# Substitutions in a nanobody and its interface with a phosphotransferase domain

The target is an aminoglycoside phosphotransferase domain-containing protein from Bacillaceae.

Target sequence: MEHKLVIGVGSTAQVIIFSPTEVAKLFHDHISDDFIEHEYTIHKNIIQSGLPVPEVRWGKPIPGKRALIYKKVEGLTLTSILESQPQKALHFLKKMATLQTIVHEKKLSALPSQFDVLKQKIMSVKELNVDDKKRINKRLEELPKSNCLCHGDFHPDNILITKNEAVIIDWCDATSGNRMADLARTLLILRYGGLQDRTSFLNFRTTLYSRKLLAMYYRKSYTRHYQLSSKELESWMVPIAAARLSENLPDVEKKLLLSIIQKGLIRN

Starting nanobody, numbered sequentially rather than by an antibody scheme: QLQLVESGGGLVQAGGSLRLSCTASGSTVSMGWFRQGPGKEREFVAYRPLNFGRLYYADSVKGRFTISRDNAKNTLYLQMNSLKSEDTAVYYCAALSPPDNRNFVWGKGTRVTVSS

In silico complex, binder last:
Amino acid sequence: MEHKLVIGVGSTAQVIIFSPTEVAKLFHDHISDDFIEHEYTIHKNIIQSGLPVPEVRWGKPIPGKRALIYKKVEGLTLTSILESQPQKALHFLKKMATLQTIVHEKKLSALPSQFDVLKQKIMSVKELNVDDKKRINKRLEELPKSNCLCHGDFHPDNILITKNEAVIIDWCDATSGNRMADLARTLLILRYGGLQDRTSFLNFRTTLYSRKLLAMYYRKSYTRHYQLSSKELESWMVPIAAARLSENLPDVEKKLLLSIIQKGLIRN
Amino acid sequence: QLQLVESGGGLVQAGGSLRLSCTASGSTVSMGWFRQGPGKEREFVAYRPLNFGRLYYADSVKGRFTISRDNAKNTLYLQMNSLKSEDTAVYYCAALSPPDNRNFVWGKGTRVTVSS
Repeated sequence: MEHKLVIGVGSTAQVIIFSPTEVAKLFHDHISDDFIEHEYTIHKNIIQSGLPVPEVRWGKPIPGKRALIYKKVEGLTLTSILESQPQKALHFLKKMATLQTIVHEKKLSALPSQFDVLKQKIMSVKELNVDDKKRINKRLEELPKSNCLCHGDFHPDNILITKNEAVIIDWCDATSGNRMADLARTLLILRYGGLQDRTSFLNFRTTLYSRKLLAMYYRKSYTRHYQLSSKELESWMVPIAAARLSENLPDVEKKLLLSIIQKGLIRN
Repeated sequence: QLQLVESGGGLVQAGGSLRLSCTASGSTVSMGWFRQGPGKEREFVAYRPLNFGRLYYADSVKGRFTISRDNAKNTLYLQMNSLKSEDTAVYYCAALSPPDNRNFVWGKGTRVTVSS
């Protein structure tokens, strides 16, 4: 049997081309039926909110395999555009920032609590001692709660660009919570996400500087639609950096996140 | 034409270690490792997004396998520690091909055999 064209891979599933107009998300055998039903239900609710997301349906593209069927989106990830068409990067980053403000204007029922998810992630971090985790969770508990739709993983790999329009994918981490947490995560990922050692010190510093400029532009674009203060956003950086640190990341990114956390704990 | 060449496979005792390498001949984006054991379908092992995403591992290899990339050498690595007999498989490198990043290009594979 010839293998299907795989176009995406994650810890819960792989994505294959199913037909000219559809892709199939094939869940790994260890993933529970409840998990798959939850993803379907969340995605259906997001479709009904009017956000630009792919249509979803149940389906069985391979006998014996559990799947969700999504409308195929013809386009490139924003990541690919940032790399291959840098002259268009700022235009699409502005679109992405605007889209995130629209997401944050939505309020949907039956979403996991953002605070509960963040607390669990922070407590699972192996690079931090128990006292630091307690201090970070205390800061998190003192931050304002809200009920905005938060994507939970909003960054250029999850934005598809088609005919100058943006489509948001991968909603499995969606929560109800404070938009500042979601924005802080996006900014940390734009600034530090996926960084690895470089062949030279100059190349690494140039990359860090260009990432800083991207994040600054993104924040500026976001604030065109929602006024925020540096103090408000900064209060989220330590908890969000700690939650990000619980994930499987390159060592260089982990070191940068640790520096943010340590400096933030000293300042308070 | 993007081409992927794997190396580093071989015979190893259970509990041992191997490092697989995959060198790409052109521009690369997200890369990963898959494997196919005797009489089994190809399965996901580990995945490294190019710039922003987190690393992904199959549950069967978490804590034992580490994916990394050397961009200067255009090479993806898989460090495999604490090997078990069920890790015996042909290991395949895969990469998304620019400019559209919608199709994996596959290598020929490298065989790993874990003996007890």

All structures and outcomes here are computed predictions, not experimental measurements.

1. Binder L55 lies against target N248, L249 and P250, sharing a backbone hydrogen bond with N248, while binder Y56 covers target G10 and S11. Is L55S+Y56T favourable or unfavourable for binding? Strongly unfavourable, the prediction says. The variant cannot be placed reliably on the target. Both new side chains are smaller and polar, so lost packing is a plausible cause, though neither substitution can be blamed alone.

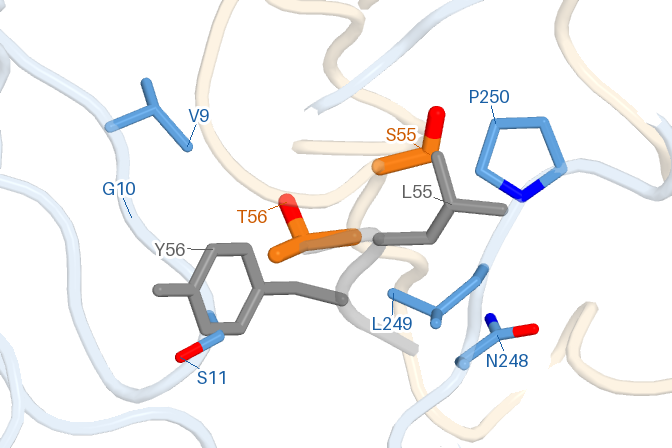
L55S+Y56T near target G10, S11 and N248 to P250, with old side chains gray, new ones orange and target residues blue. These views use one predicted model apiece and draw its polar contacts as dashes; the text follows the consensus of the predictions, so the two can differ.

2. Binder F52 sits in a largely hydrophobic pocket of target T79, L82, P156, I189, L190 and R211, while binder N101 only grazes target T77 and S80. Should we keep or toss F52L+N101Q? Toss it; predicted binding is far worse. No dependable arrangement of the complex emerges. Leucine may fill the pocket less well than an aromatic ring, but the glutamine could also contribute.

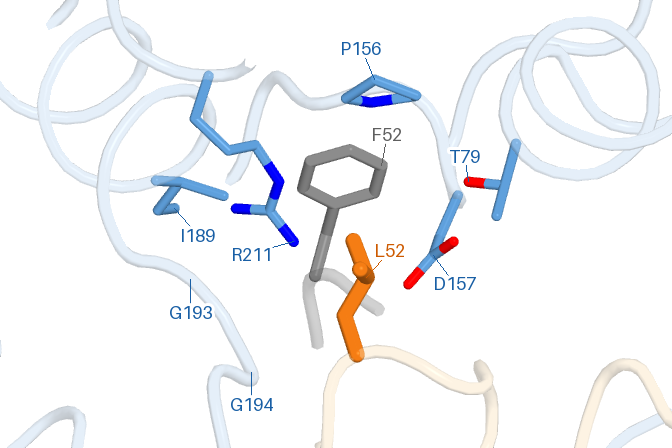
F52L, overlaid on the parent's pose, among target T79, P156, I189 and R211.

3. Binder G53 hydrogen-bonds through its backbone to target D157, and binder L55 rests on the target's N248 to P250 loop. How would you characterise the effect of G53L+L55M? Unfavourable: modelled binding suffers greatly. The variant's position is too uncertain to assign contacts. Glycine may permit a close approach or a backbone turn that leucine cannot, although the methionine's effect is not separated.

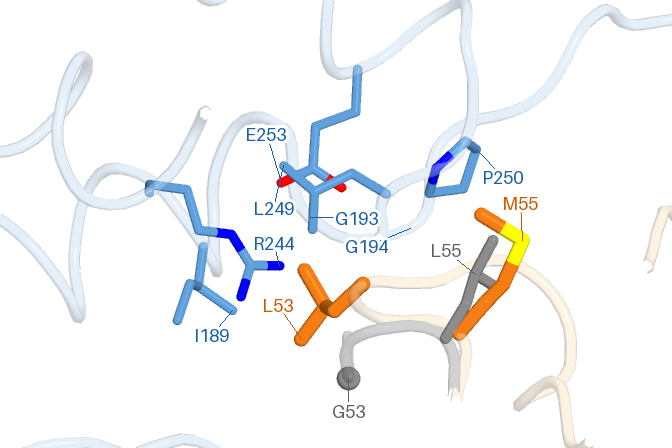
G53L+L55M, overlaid on the parent's pose, near target I189, R244, L249 and P250.

4. Binder P49 just brushes target D157, and binder P98 has no lasting contact. What does P49K+P98V do to recognition of the target? Predicted recognition improves, and this variant becomes the parent sequence. K49 packs against target D157 and V98 against target S80; binder N51 and F52 also gain contacts with target T79 and D157, respectively. A positive side chain near an aspartate may help, as may freeing the loops from proline's constraints, but the credit cannot be divided.

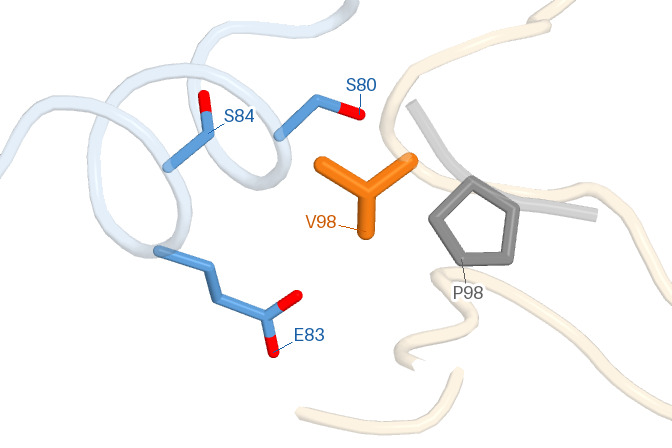
P98V beside target S80, E83 and S84.

5. Binder Y56 leans on target loop residues G10 and S11. Would you call Y56Q favourable or unfavourable? Neither; it looks neutral in the prediction, and the parent sequence stays. Q56 still meets target G10 and hydrogen-bonds to the backbone of S11. That bond may make up for the missing ring, which appears dispensable here.

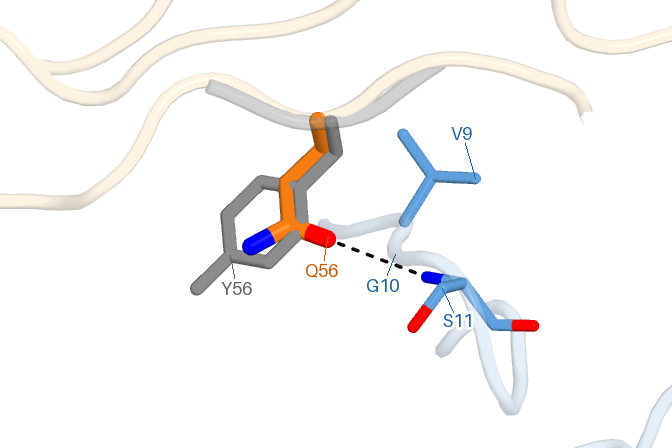
Y56Q beside target V9, G10 and S11.

6. Binder F52 occupies its pocket, and binder R54 forms salt bridges with target D153, D173 and E247. Is F52Y+R54Y one to keep or to toss? Toss; computed binding worsens sharply. Y52 stays in the pocket but loses target H155, D157 and R211, while Y54 exchanges the salt bridges for hydrogen bonds to target D153, R185 and R244. A hydroxyl in nonpolar surroundings may be costly, and a rigid ring may fit poorly among the charged residues.

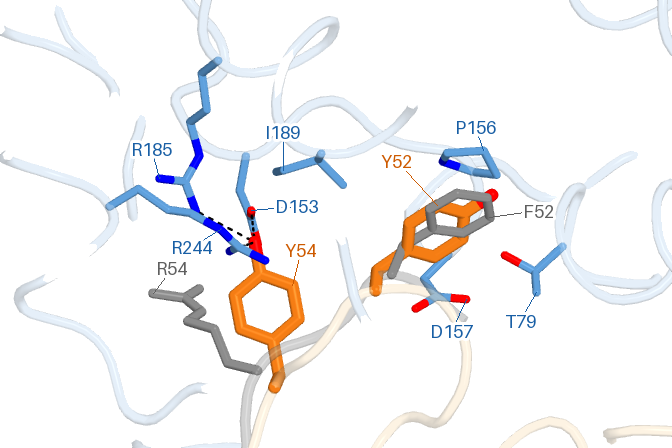
F52Y+R54Y among target T79, D153, P156, R185, I189 and R244.

7. Binder N51 touches target T79 and hydrogen-bonds to E83, while binder N101 only skims target G75, L76, T77 and S80. What is the effect of N51R+N101E on binding? Favourable: predicted binding improves, and both substitutions enter the parent sequence. R51 makes a salt bridge with E83 on the target helix. E101 settles against target L76, T77 and S80, hydrogen-bonding to the last two and to the backbone of T77. Charge pairing and a well-placed carboxylate could each contribute.

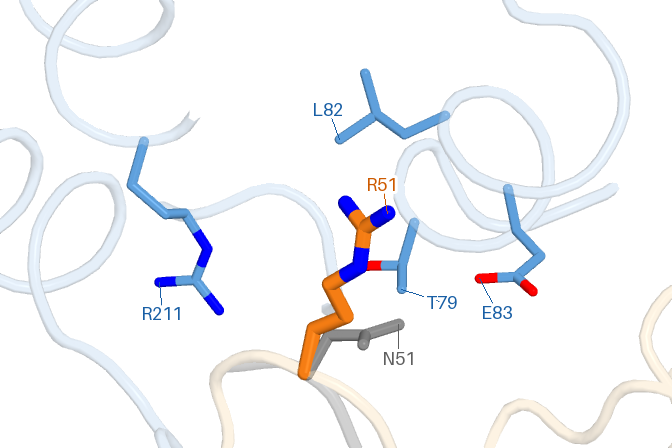
N51R near target T79, L82, E83 and R211.

8. Binder R54 pairs with target D153, D173 and E247, but also lies near the target's positive K121, R185 and R244. How well does the binder recognise the target after R54S? Essentially as well as before, in the model, so the parent sequence keeps R54. S54 hydrogen-bonds to target E247; elsewhere, binder D59 gains target H30 and binder V98 loses target S80. Repulsion from neighbouring positive charges may offset much of what arginine's salt bridges offer.

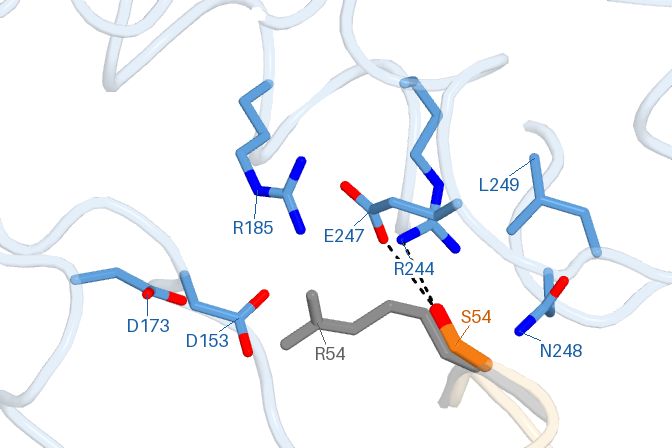
R54S among target D153, D173, R185, R244 and E247.

9. Binder E101 rests on target L76 and hydrogen-bonds to T77 and S80. Does E101M favour or disfavour binding? It is predicted to be unfavourable and is not retained. M101 makes only glancing contacts, and binder V29 and V98 both lose target S80, despite some new contacts elsewhere. Methionine has similar reach but no carboxylate, which suggests that glutamate's hydrogen bonds hold this loop against the target.

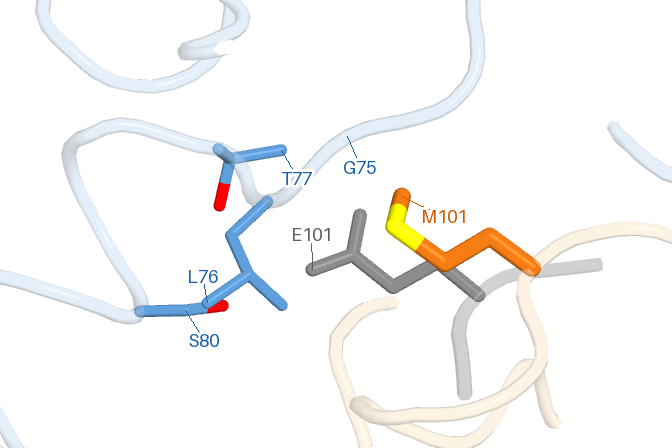
E101M beside target G75, L76, T77 and S80.

10. Binder R48 hydrogen-bonds to the backbone of target G194. Binder F104 lies on target V6 and I7, sharing a backbone hydrogen bond with V6. Do we keep or toss R48Y+F104V? Toss; binding is expected to be much worse. Y48 instead touches and hydrogen-bonds to target Q196, while V104 still meets target V6 but loses I7 and the backbone bond. Binder K49 and V98 also lose packing. Disruption at either substituted site could account for the decline.

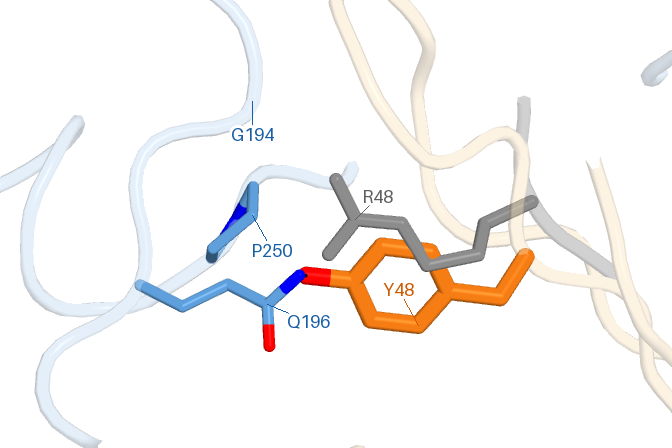
R48Y near target G194, Q196 and P250.

11. Binder Y47 presses against V9 on a target strand. How would you describe the effect of Y47W? Markedly unfavourable for predicted binding, so tyrosine stays. W47 still meets target V9, binder F104 now reaches it too, and binder V98 slips off target S80. These small shifts do not explain so large a loss; perhaps the bigger ring is hard to accommodate.

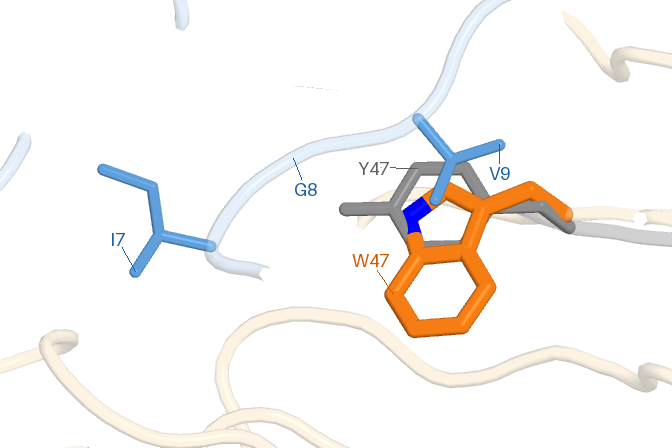
Y47W beside target I7, G8 and V9.

12. Binder L55 runs along target N248, L249 and P250. What happens to recognition with L55Y? Modelled recognition suffers badly, and the parent sequence is unchanged. Y55 preserves the packing and the backbone bond to target N248, and even adds a hydrogen bond to target Q196. The contacts offer no clear explanation, though leucine's size and shape may suit this loop better. An extra hydrogen bond does not guarantee a better design.

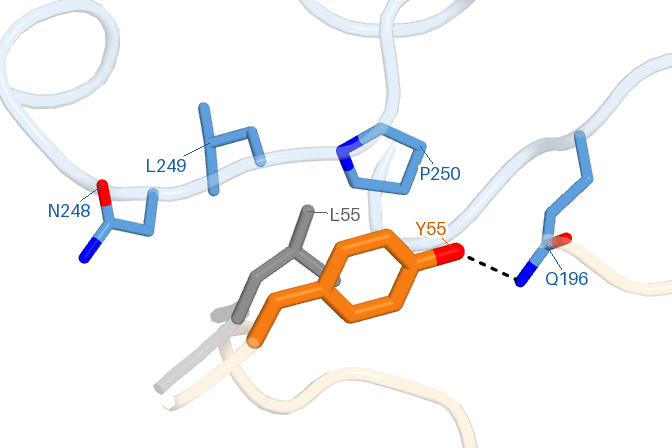
L55Y near target Q196, N248, L249 and P250.

13. Binder F52 fills the pocket around target L82, P156 and I189, and binder R54 faces the mixed charges around target E247. Is F52Y+R54S favourable or unfavourable? Unfavourable for computed binding, so it is set aside. Y52 loses target L82 and D157, and S54 hydrogen-bonds to target E247. Because R54S alone looks neutral in this same parent sequence, tyrosine is the likelier culprit, perhaps because its hydroxyl finds no partner in the pocket.

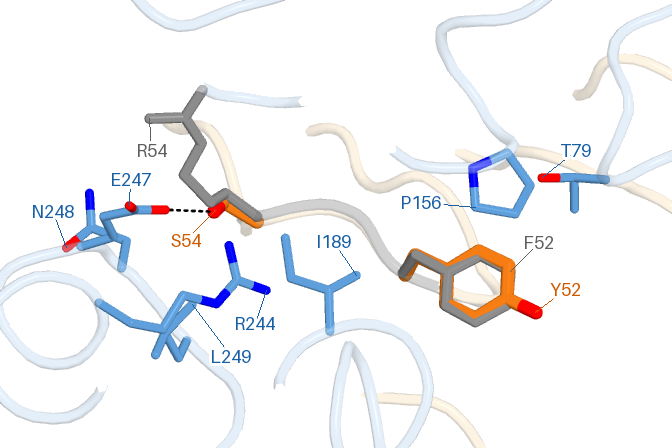
F52Y+R54S among target T79, P156, I189, R244 and E247.

14. Binder P99 makes only faint contact with target L76. Would you keep or toss P99Y? Keep; predicted binding improves, and Y99 joins the parent sequence. The tyrosine lies against target S84, and binder R51 adds packing against target E83, although binder V29 loses target S80. The larger side chain probably helps by covering more of the helix, and removing proline may also let the loop adjust.

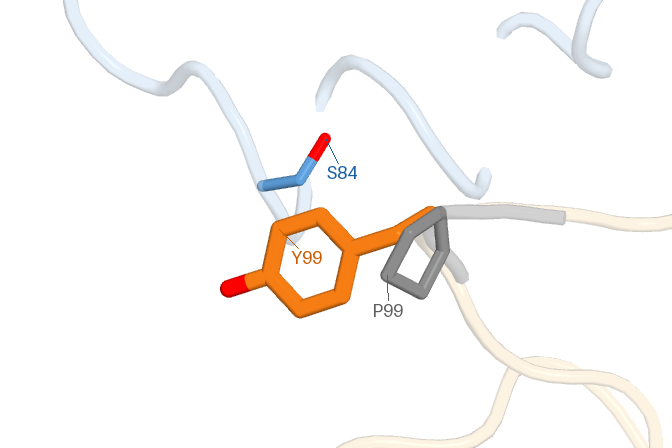
P99Y beside target S84.

15. Binder V29 touches target T79, and the pocket around binder F52 now includes target L214. How does V29T+F52W affect recognition? Predicted recognition looks essentially the same, and the parent sequence stands. T29 meets target S80, while W52 retains most pocket contacts, losing target L82 but hydrogen-bonding to T79. The pocket seems to tolerate a larger ring whose polar group has a partner, though the two substitutions could be offsetting each other.

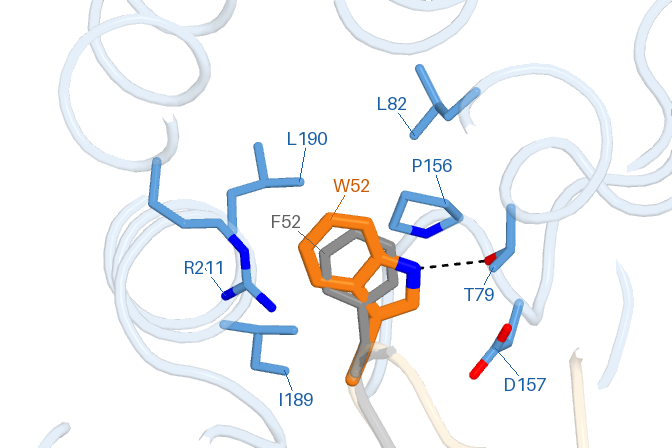
F52W among target T79, L82, P156, I189, L190 and R211.

The best design overall comes from variant 14. It carries P49K+N51R+P98V+P99Y+N101E and is predicted to bind far better than the starting nanobody.

Final sequence: QLQLVESGGGLVQAGGSLRLSCTASGSTVSMGWFRQGPGKEREFVAYRKLRFGRLYYADSVKGRFTISRDNAKNTLYLQMNSLKSEDTAVYYCAALSVYDERNFVWGKGTRVTVSS

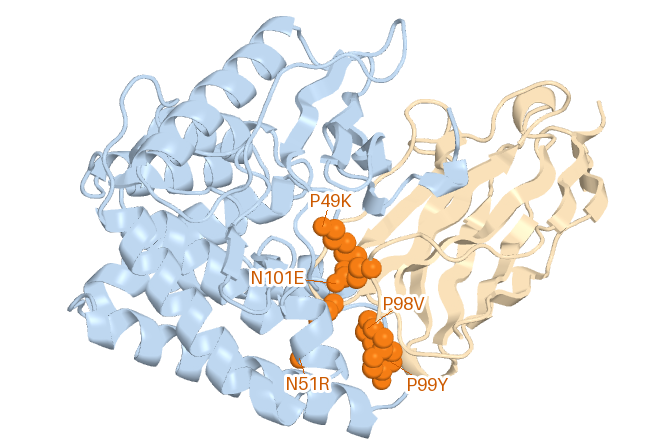
The whole final complex, with the target pale blue, the binder pale orange and the side chains that differ from the start as orange spheres.

So what does this target want from a binder? At the centre, the predictions favour binder F52 in the hydrophobic pocket around target P156, I189 and L190, with tryptophan tolerated alongside V29T. They also favour binder L55 on the target's N248 to P250 loop and binder Y47 on target V9. Binder R48, G53 and F104 seem worth preserving, although each is changed only as part of a pair.

Along target L76 to S84, the predictions favour glutamate at binder position 101, accepting hydrogen bonds from target T77 and S80, and tyrosine at 99, covering target S84. Binder R51 opposite target E83, binder V98 on the same helix and binder K49 beside target D157 all belong to favourable pairs, with their individual shares unknown.

Binder positions 54 and 56 look more forgiving, accepting serine and glutamine, respectively. The predictions argue against tryptophan at 47, tyrosine at 55, methionine at 101, probably tyrosine at 52, and shrinking 55 and 56 together to small polar residues.